# Fitting a helical minibinder to a stress-response A/B barrel protein

The starting design is a helical minibinder of 64 residues. It lays its first and third helices against a patch of helix and strand on its target, a bacterial stress-response A/B barrel domain-containing protein.

Target sequence: MRYICALLLASLLAGCATTQTKQPPKENAMIVHSVFFKLKHDKGSPAETGFLEKAAGLASIPGVGNFQVLKETSPKNHFAFGLSMEFADQAAYDGYNNHPEHVAFVQDIWLNEVEDFQEIDYVPLVK

Starting design: QQQQESDERFRQLLRIAPVLMRQFGGEFRREFEELMRRTAGDREEQDRELRRLLVEYIVFRPLR

Folding the sequences together gives this model.
């Protein structure tokens, strides 16, 4: 009986195979795409509202998840608005970026109406 | 006549360049300066090429 317990300790070494272990995030990790921006339009103007409505239309592009049009509530910077969205993987993000509606939005609306912006993309950090 | 409208559209477009210089640094700056130099004699080509460059950085460079 006591020598059987010693052999069971050898099975504990098989548990060390679980030490393989954390790997860097795969290319298919969810992507959080965030954009913060200031418009050329006067605060509260019909043109400001019109821009935000056009930006909200991006939510219908295939692959876009959790789309939000956001308003800054604390005066820590000059970006009064933001867009937030998520993509299941890089392929979904690439599909959005290359989509004719997104390209047209940048060419016809963004370049003309945005004064300043900042973009940041994130993936979850795997621990 | 059309020059005045073209100049105004171009000035509006130019306001985006500082934004991309801040975000992308020297790589964008060098491409922008090269483009401005190369197209200096043709405002229509300059406007078209600048729009292409801005779209490239806004739309396609985040994919890297």
């Amino acid at each position: 009986m006591r020598y059987i317990c010693a052999l069971l300790l050898a099975s504990l070494l098989a548990g060390c195979a679980t030490t393989q272990t954390k790997q860097p995030p795969k290319e298919n990790a969810m992507i959080v795409h965030s954009v913060f921006f200031k418009l050329k339009h006067d605060k509260g103007s019909p043109a400001e509202t019109g821009f935000l409505e056009k930006a909200a239309g991006l939510a219908s592009i295939p692959g876009v998840g959790n789309f939000q049009v956001l308003k800054e509530t604390s005066p820590k910077n000059h970006f009064a608005f933001g867009l937030s969205m998520e993509f299941a993987d890089q392929a979904a993000y690439d599909g959005y970026n290359n989509h004719p509606e997104h390209v047209a939005f940048v060419q016809d609306i963004w370049l003309n109406e945005v004064e300043d912006f900042q973009e940041i993309d994130y993936v979850p950090l795997v621990k | 006549q059309q020059q005045q409208e073209s100049d105004e559209r171009f000035r509006q477009l130019l306001r985006i360049a500082p934004v991309l210089m801040r975000q992308f640094g020297g790589e964008f700056r060098r491409e922008f300066e090269e483009l401005m130099r190369r197209t200096a004699g043709d405002r229509e080509e300059q406007d078209r090429e600048l729009r292409r460059l801005l779209v490239e950085y806004i739309v396609f460079r985040p994919l890297r």

From binder helix 1, Leu13 rests on target Leu111, Val19 meets target Phe117, and Arg22 forms a salt bridge with target Asp116. From helix 3, Leu54 also touches target Leu111, Val55 lies against target Gln107, Ile58 spans target Val106 and Phe117, and Val59 meets target Asn97 and Val106. In the binder's tail, Leu63 leans on target Asp94 and Asn97.

Every structure here, and every verdict on whether a mutation strengthens, weakens or preserves binding, is computed rather than measured. Each step mutates the best design so far, called the reference.

## The tail and the rim of the interface

What happens when L63E puts a charge in the binder's tail? The mutation is predicted to be tolerated, and the starting design remains the reference. Glu63 gives up the leucine's contacts with target Asp94 and Asn97, while binder Phe60 settles against target Asn98. Either the tail contacts are worth little, or the new one makes up for them.

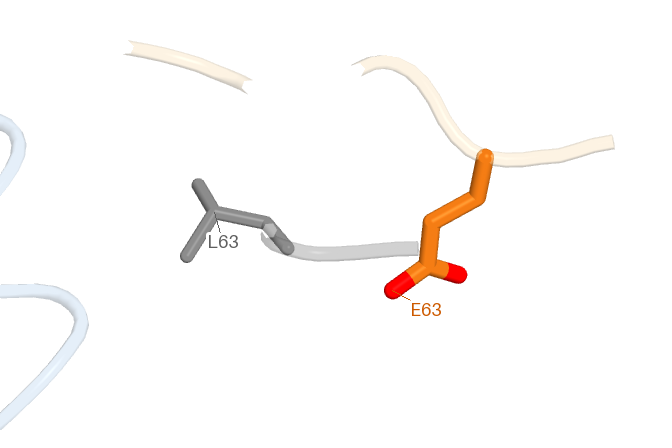
L63E, with the old binder laid onto the new pose, the old side chain gray and the new one orange; target residues are blue in close-ups, but none is near enough to draw here. Dashes in these pictures mark polar contacts in a single prediction; the text follows the consensus of the predictions, so the two can differ.

How does helix 1 respond to two aspartates, R15D and L20D? Together they are predicted to destabilize the complex. In the reference, binder Arg15 grazes target Glu115 and binder Leu20 grazes target Phe117; the variant cannot be placed reliably. One carboxylate would face another acid and the second an aromatic ring, so either could be responsible.

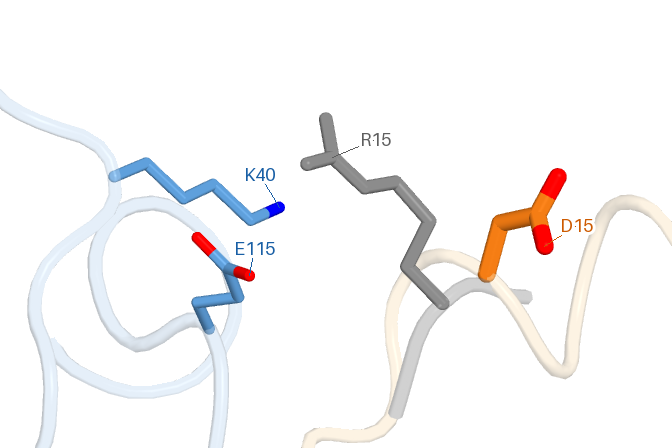
R15D, shown with target Lys40 and Glu115.

What if Q12N and Q23S shorten two glutamines on that helix? The pair is predicted to be tolerated, though it is not carried forward. Binder Asn12 lies against target Lys40 and hydrogen-bonds to it, where glutamine only brushed it. Ser23 loses faint contacts with target Phe117, Gln118 and Glu119. The gain and loss may cancel, or both may be minor.

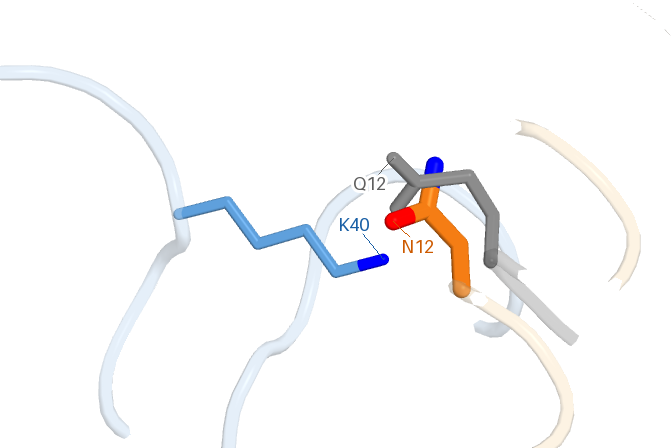
Q12N beside target Lys40.

What do F60E and P62L do where helix 3 runs into the tail? They are predicted to be damaging. Binder Phe60 and Pro62 only skim target Asn98 and Tyr93, respectively, yet the variant has no dependable pose. Such light contacts do not explain the result, though replacing a proline could alter the tail's shape.

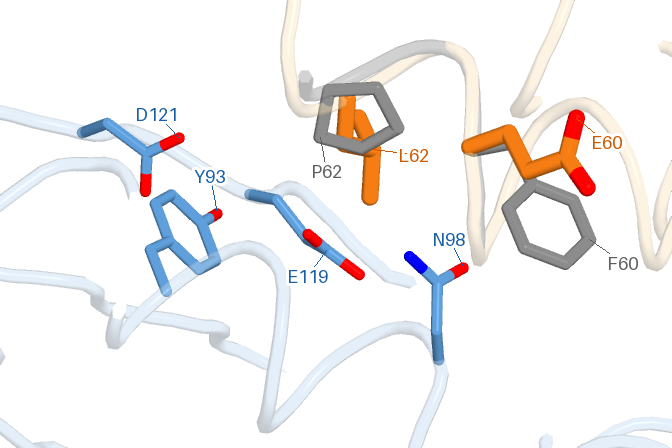
P62L and F60E, with target Tyr93, Asn98, Glu119 and Asp121.

## Along helix 1 and back to the tail

What does L20K do on its own? It is predicted to destabilize the complex severely. Binder Leu20 makes only glancing contact with target Phe117, but with lysine there, no convincing bound arrangement emerges. A likely reason is that this position sits at the edge of a hydrophobic patch, where a charge would be costly to shield from water.

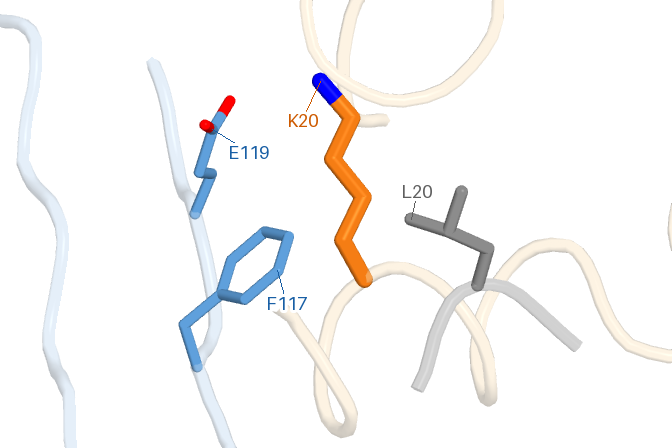
L20K, laid onto the earlier design's pose, with target Phe117 and Glu119.

And if Q23M is combined with L63N? This pair is predicted to stabilize the complex, and both mutations enter the reference. Binder Met23 nestles against target Phe117 and Glu119, which the glutamine hardly reached. Asn63 leaves target Asp94 and Asn97 and just brushes target Tyr93. Methionine's flexible, nonpolar chain suits an aromatic neighbor, making it a plausible source of the gain, but this step does not separate the two mutations.

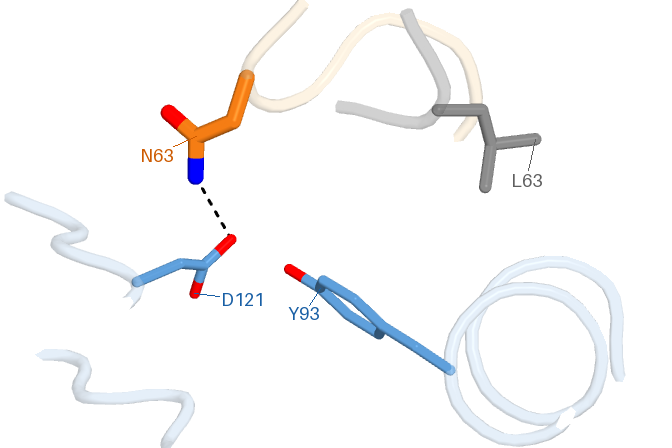
L63N, with the old binder laid onto the new pose, near target Tyr93 and Asp121.

Does Q4R, near the start of helix 1, make a difference? It is predicted to be neutral, so the reference stands. Neither glutamine nor arginine holds a contact with the target from here. A backbone hydrogen bond appears between binder Gln12 and target Lys40, without evident benefit.

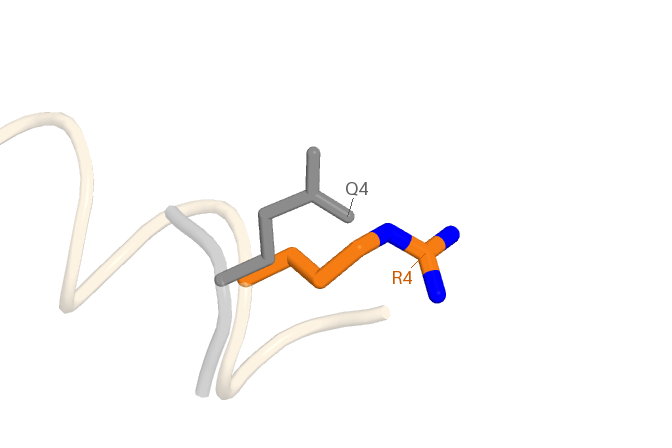
Q4R, with no target residue close enough to draw.

How about S6A together with F24H? These are predicted to be tolerated, and neither is kept. Both binder positions lack a lasting target contact before and after, which probably explains why even exchanging phenylalanine for the more polar histidine matters little.

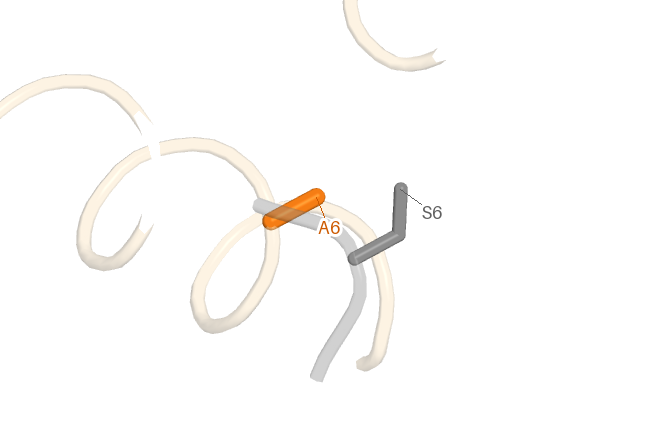
S6A, with no target residue within drawing distance.

What follows from L20Y in helix 1 and P62Q in the tail? The combination is predicted to be highly damaging. Binder Leu20 lightly touches target Phe117 in the reference, as Pro62 does target Asn97, and the variant's placement is uncertain. Tyrosine may be too bulky or polar here. That would fit the losses with aspartate and lysine at position 20, although the missing proline could also contribute.

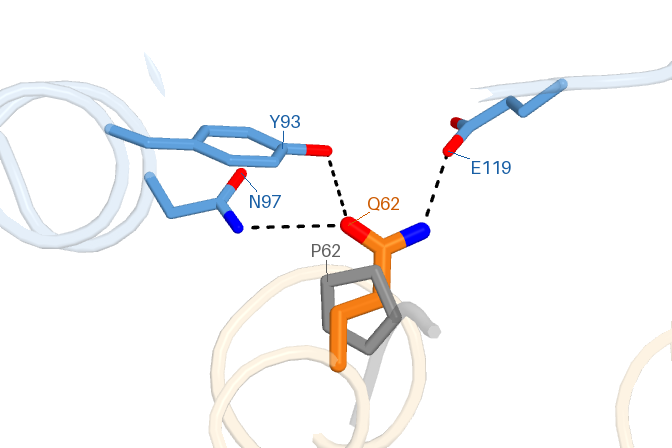
P62Q, shown with target Tyr93, Asn97 and Glu119.

## The binder's arginines and their neighbors

Suppose R22Y and R51Q replace an arginine on each contacting helix: what then? They are predicted to destabilize the complex greatly. Binder Arg22 pairs with target Asp116 and hydrogen-bonds to the backbone of target Phe117, while Arg51 only skims target Gln107 and Leu111. The variant finds no reliable pose. Tyrosine cannot supply the salt bridge, which makes R22Y the likelier cause, though it is not tested alone.

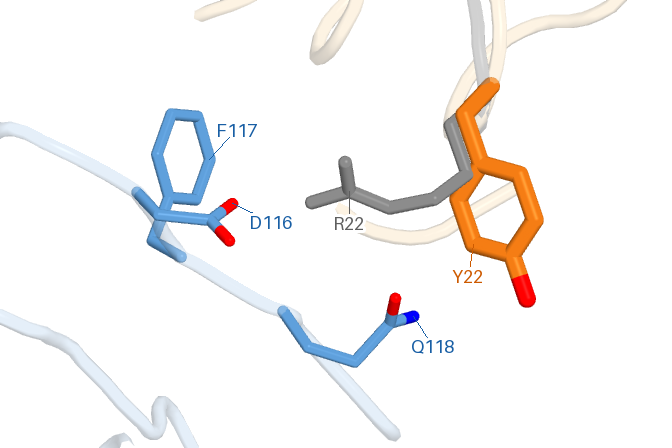
R22Y, laid onto the earlier design's pose, with target Asp116, Phe117 and Gln118.

What should we expect from M21F? It is predicted to be advantageous and joins the reference. Neither methionine nor phenylalanine at this position keeps contact with the target. Elsewhere, binder Gln12 gains a backbone hydrogen bond with target Lys40, Arg51 settles onto target Leu111, and Met23 slips off target Glu119. The benefit seems indirect, perhaps arising from how the larger ring adjusts the binder's own helices.

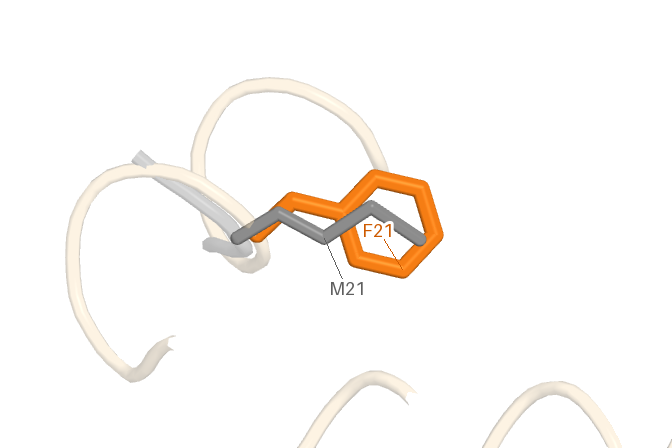
M21F, with no target residue near enough to appear.

How do R51E and V59I fare on helix 3? They are predicted to be severely damaging. In the reference, binder Arg51 lies along target Leu111 and hydrogen-bonds to target Asn112, while Val59 touches target His102 and Val106. No trustworthy pose remains after the changes. Glutamate reverses the charge and shortens the reach, and isoleucine adds bulk against the target helix; either might upset the fit.

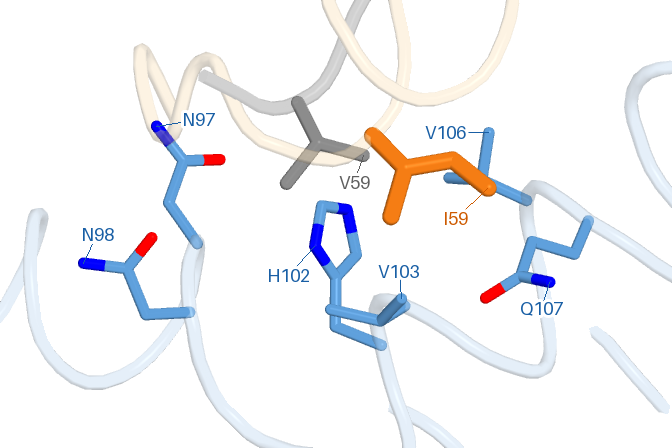
V59I, laid onto the earlier design's pose, with target residues including His102, Val103 and Val106.

What comes of two alanines, V19A and R52A? They are predicted to stabilize the complex substantially, and the variant becomes the reference. Binder Val19 touched target Asp116 and Phe117, whereas Ala19 touches only the latter. Position 52 has no stable target contact in either form.

Nearby, binder Arg22 gains a hydrogen bond to target Gln118, and Met23 now reaches target Gln118 and Glu119, although Leu13 parts from target Leu111. A smaller residue at position 19 may let helix 1 sit closer to the target strand. Alanine also favors helices, so either mutation could contribute.

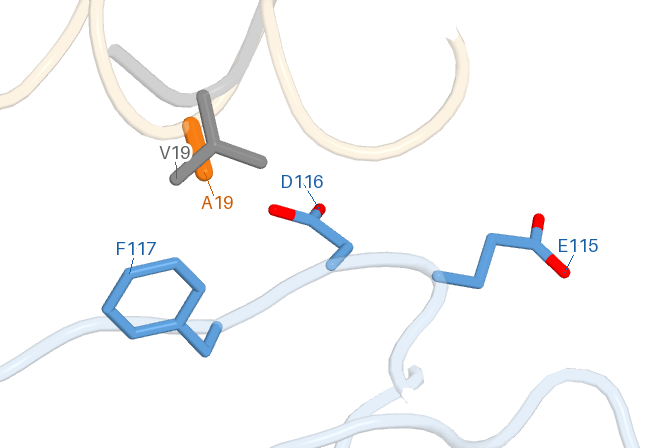
V19A, shown with target Glu115, Asp116 and Phe117.

Where do Q12D and R51P lead? The pair is predicted to destabilize the complex sharply. Binder Gln12 had a backbone hydrogen bond with target Lys40, and Arg51 engaged target Leu111 and Asn112; the variant cannot be positioned with confidence. Proline lacks both arginine's reach and the backbone NH that a helix uses. Aspartate is also a poor helix former, so both helices may suffer.

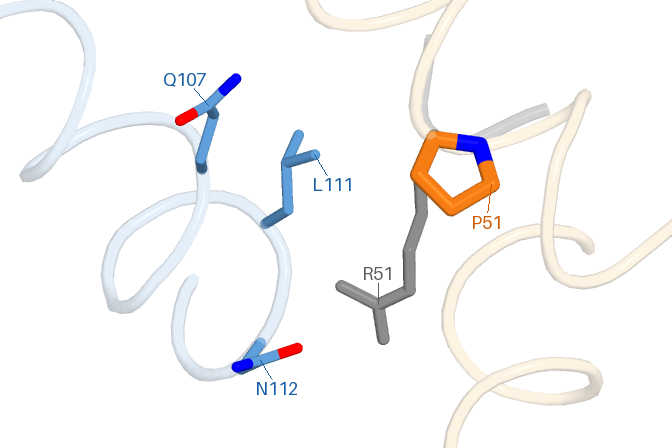
R51P, laid onto the earlier design's pose, with target Gln107, Leu111 and Asn112.

## Around target Val106 and Phe117

What is the effect of M23R with I58Y? It is predicted to be strongly damaging. Binder Arg23 keeps methionine's contacts with target Phe117 and Glu119 and adds a salt bridge to the latter. Tyr58 keeps isoleucine's contacts with target Val106 and Phe117, and also touches and hydrogen-bonds to target Trp110. Binder Leu13, Ala19 and Val59 gain contacts too.

However, binder Arg22 loses its hydrogen bonds to target Gln118 and the Phe117 backbone, and binder Arg51 lifts off target Leu111. The larger side chains may push the binder out of a better arrangement, at a cost that the new contacts do not repay.

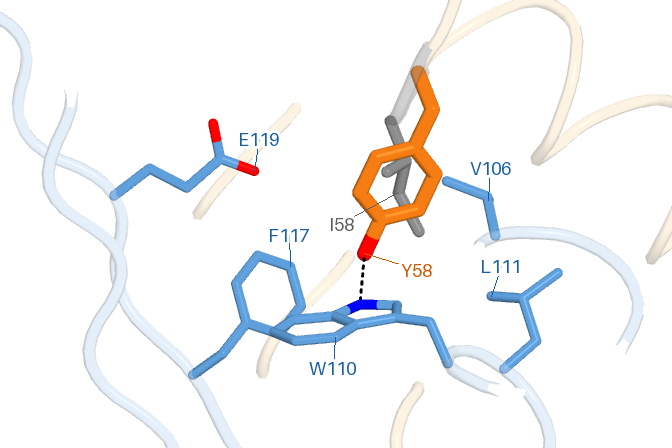
I58Y, with target Val106, Trp110, Leu111, Phe117 and Glu119.

What about M23N alongside V59I? These are predicted to destabilize the complex markedly. Where methionine lay across the target strand, binder Asn23 hydrogen-bonds to target Gln118 and to the backbone of target Phe117 and Glu119. Binder Ile59 retains target Val106 and adds target Val103 and a backbone hydrogen bond with target Asn97. Binder Ala19 picks up target Asp116, but Arg22 loses its bond to target Gln118. Polar groups must shed water to pair up, so the new bonds may be worth less than methionine's nonpolar cover. V59I, now present in two large losses, is also suspect.

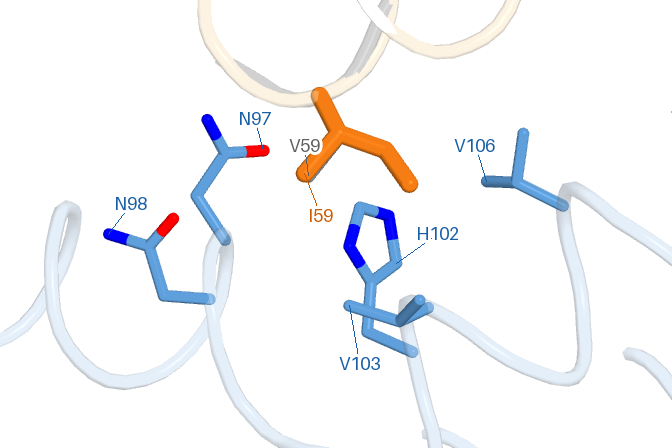
V59I, with target Asn97, Asn98, His102, Val103 and Val106.

How does the complex take R22G and N63D? The mutations are predicted to be very damaging. Binder Arg22 ties together target Asp116, Phe117 and Gln118, whereas binder Asn63 has no persistent partner. The variant yields no credible pose. Glycine removes the whole side chain and loosens the helix, so it is the more probable cause, especially as an acid at position 63 was tolerated earlier.

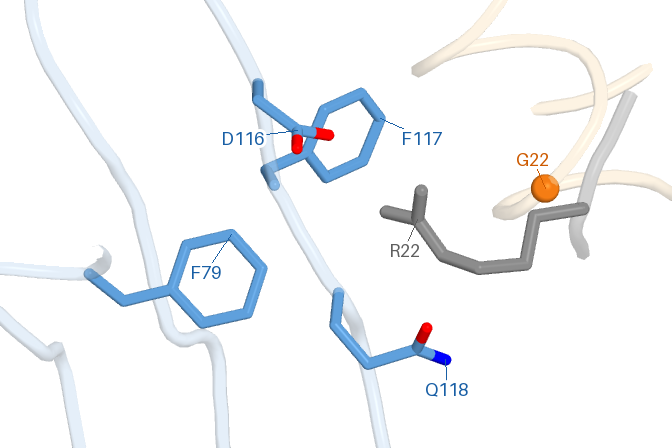
R22G, laid onto the earlier design's pose, with target Phe79, Asp116, Phe117 and Gln118.

What if A19L enlarges one nonpolar side chain while I58V trims another? The exchange is predicted to destabilize the complex heavily. Binder Ala19 and Ile58 both rest on target Phe117, with Ile58 also meeting target Val106, and the variant has no well-defined placement. Leucine may crowd the strand, valine may leave a gap, or both.

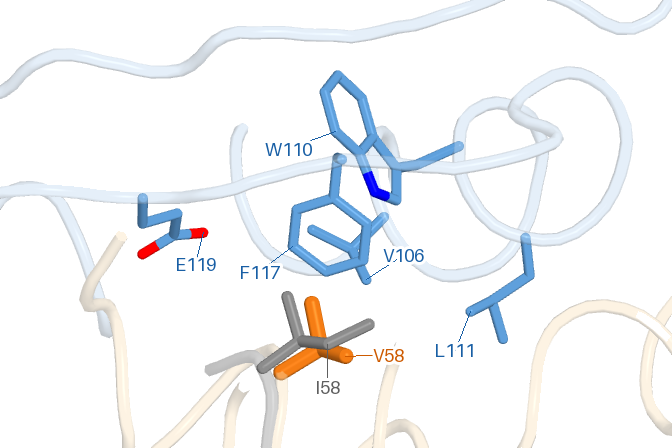
I58V, laid onto the earlier design's pose, with target residues including Val106, Trp110 and Phe117.

## The interface as a whole

The best design overall is the reference reached with V19A and R52A, which also carries M21F, Q23M and L63N. It is predicted to form a far more stable complex than the starting design, and its interface is modelled with confidence.

Final design: QQQQESDERFRQLLRIAPALFRMFGGEFRREFEELMRRTAGDREEQDRELRALLVEYIVFRPNR

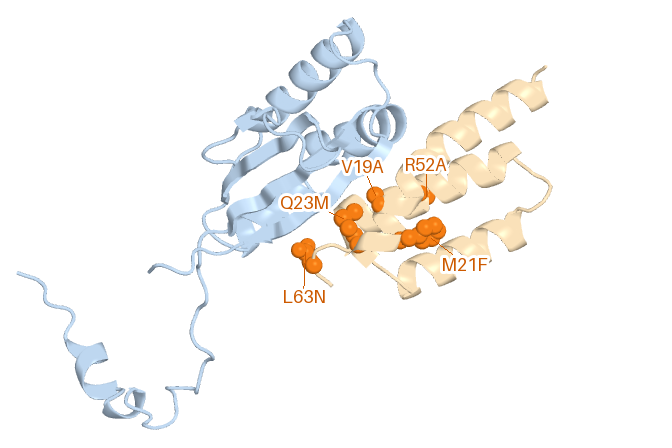
The whole final complex, with the target pale blue, the binder pale orange and the side chains that differ from the start as orange spheres.

So what does this target want from a binder? The predictions favor a close nonpolar fit around target Phe117, supplied by binder Ile16, Ala19, Leu20, Met23 and Ile58. Helix 3 extends that surface, with Ile58 and Val59 on target Val106, Val55 on target Gln107 and Leu54 on target Leu111. The favored combination has a small residue at 19, leucine at 20, methionine at 23, isoleucine at 58 and valine at 59, though most of these preferences are inferred from paired mutations. Phenylalanine at 21 helps without any steady target contact.

Around this patch, the favored design uses long, positive side chains. Binder Arg22 holds target Asp116, Gln118 and the Phe117 backbone, binder Arg15 pairs with target Glu115, and binder Arg51 reaches target Leu111 and Asn112. Binder positions 4, 6, 24 and 63 appear more forgiving.

The predictions argue most directly against lysine at position 20. More tentatively, they disfavor replacing those three arginines, putting glycine or proline in the contacting helices, resizing Ile58 or Val59, and trading a snug nonpolar fit for extra hydrogen bonds.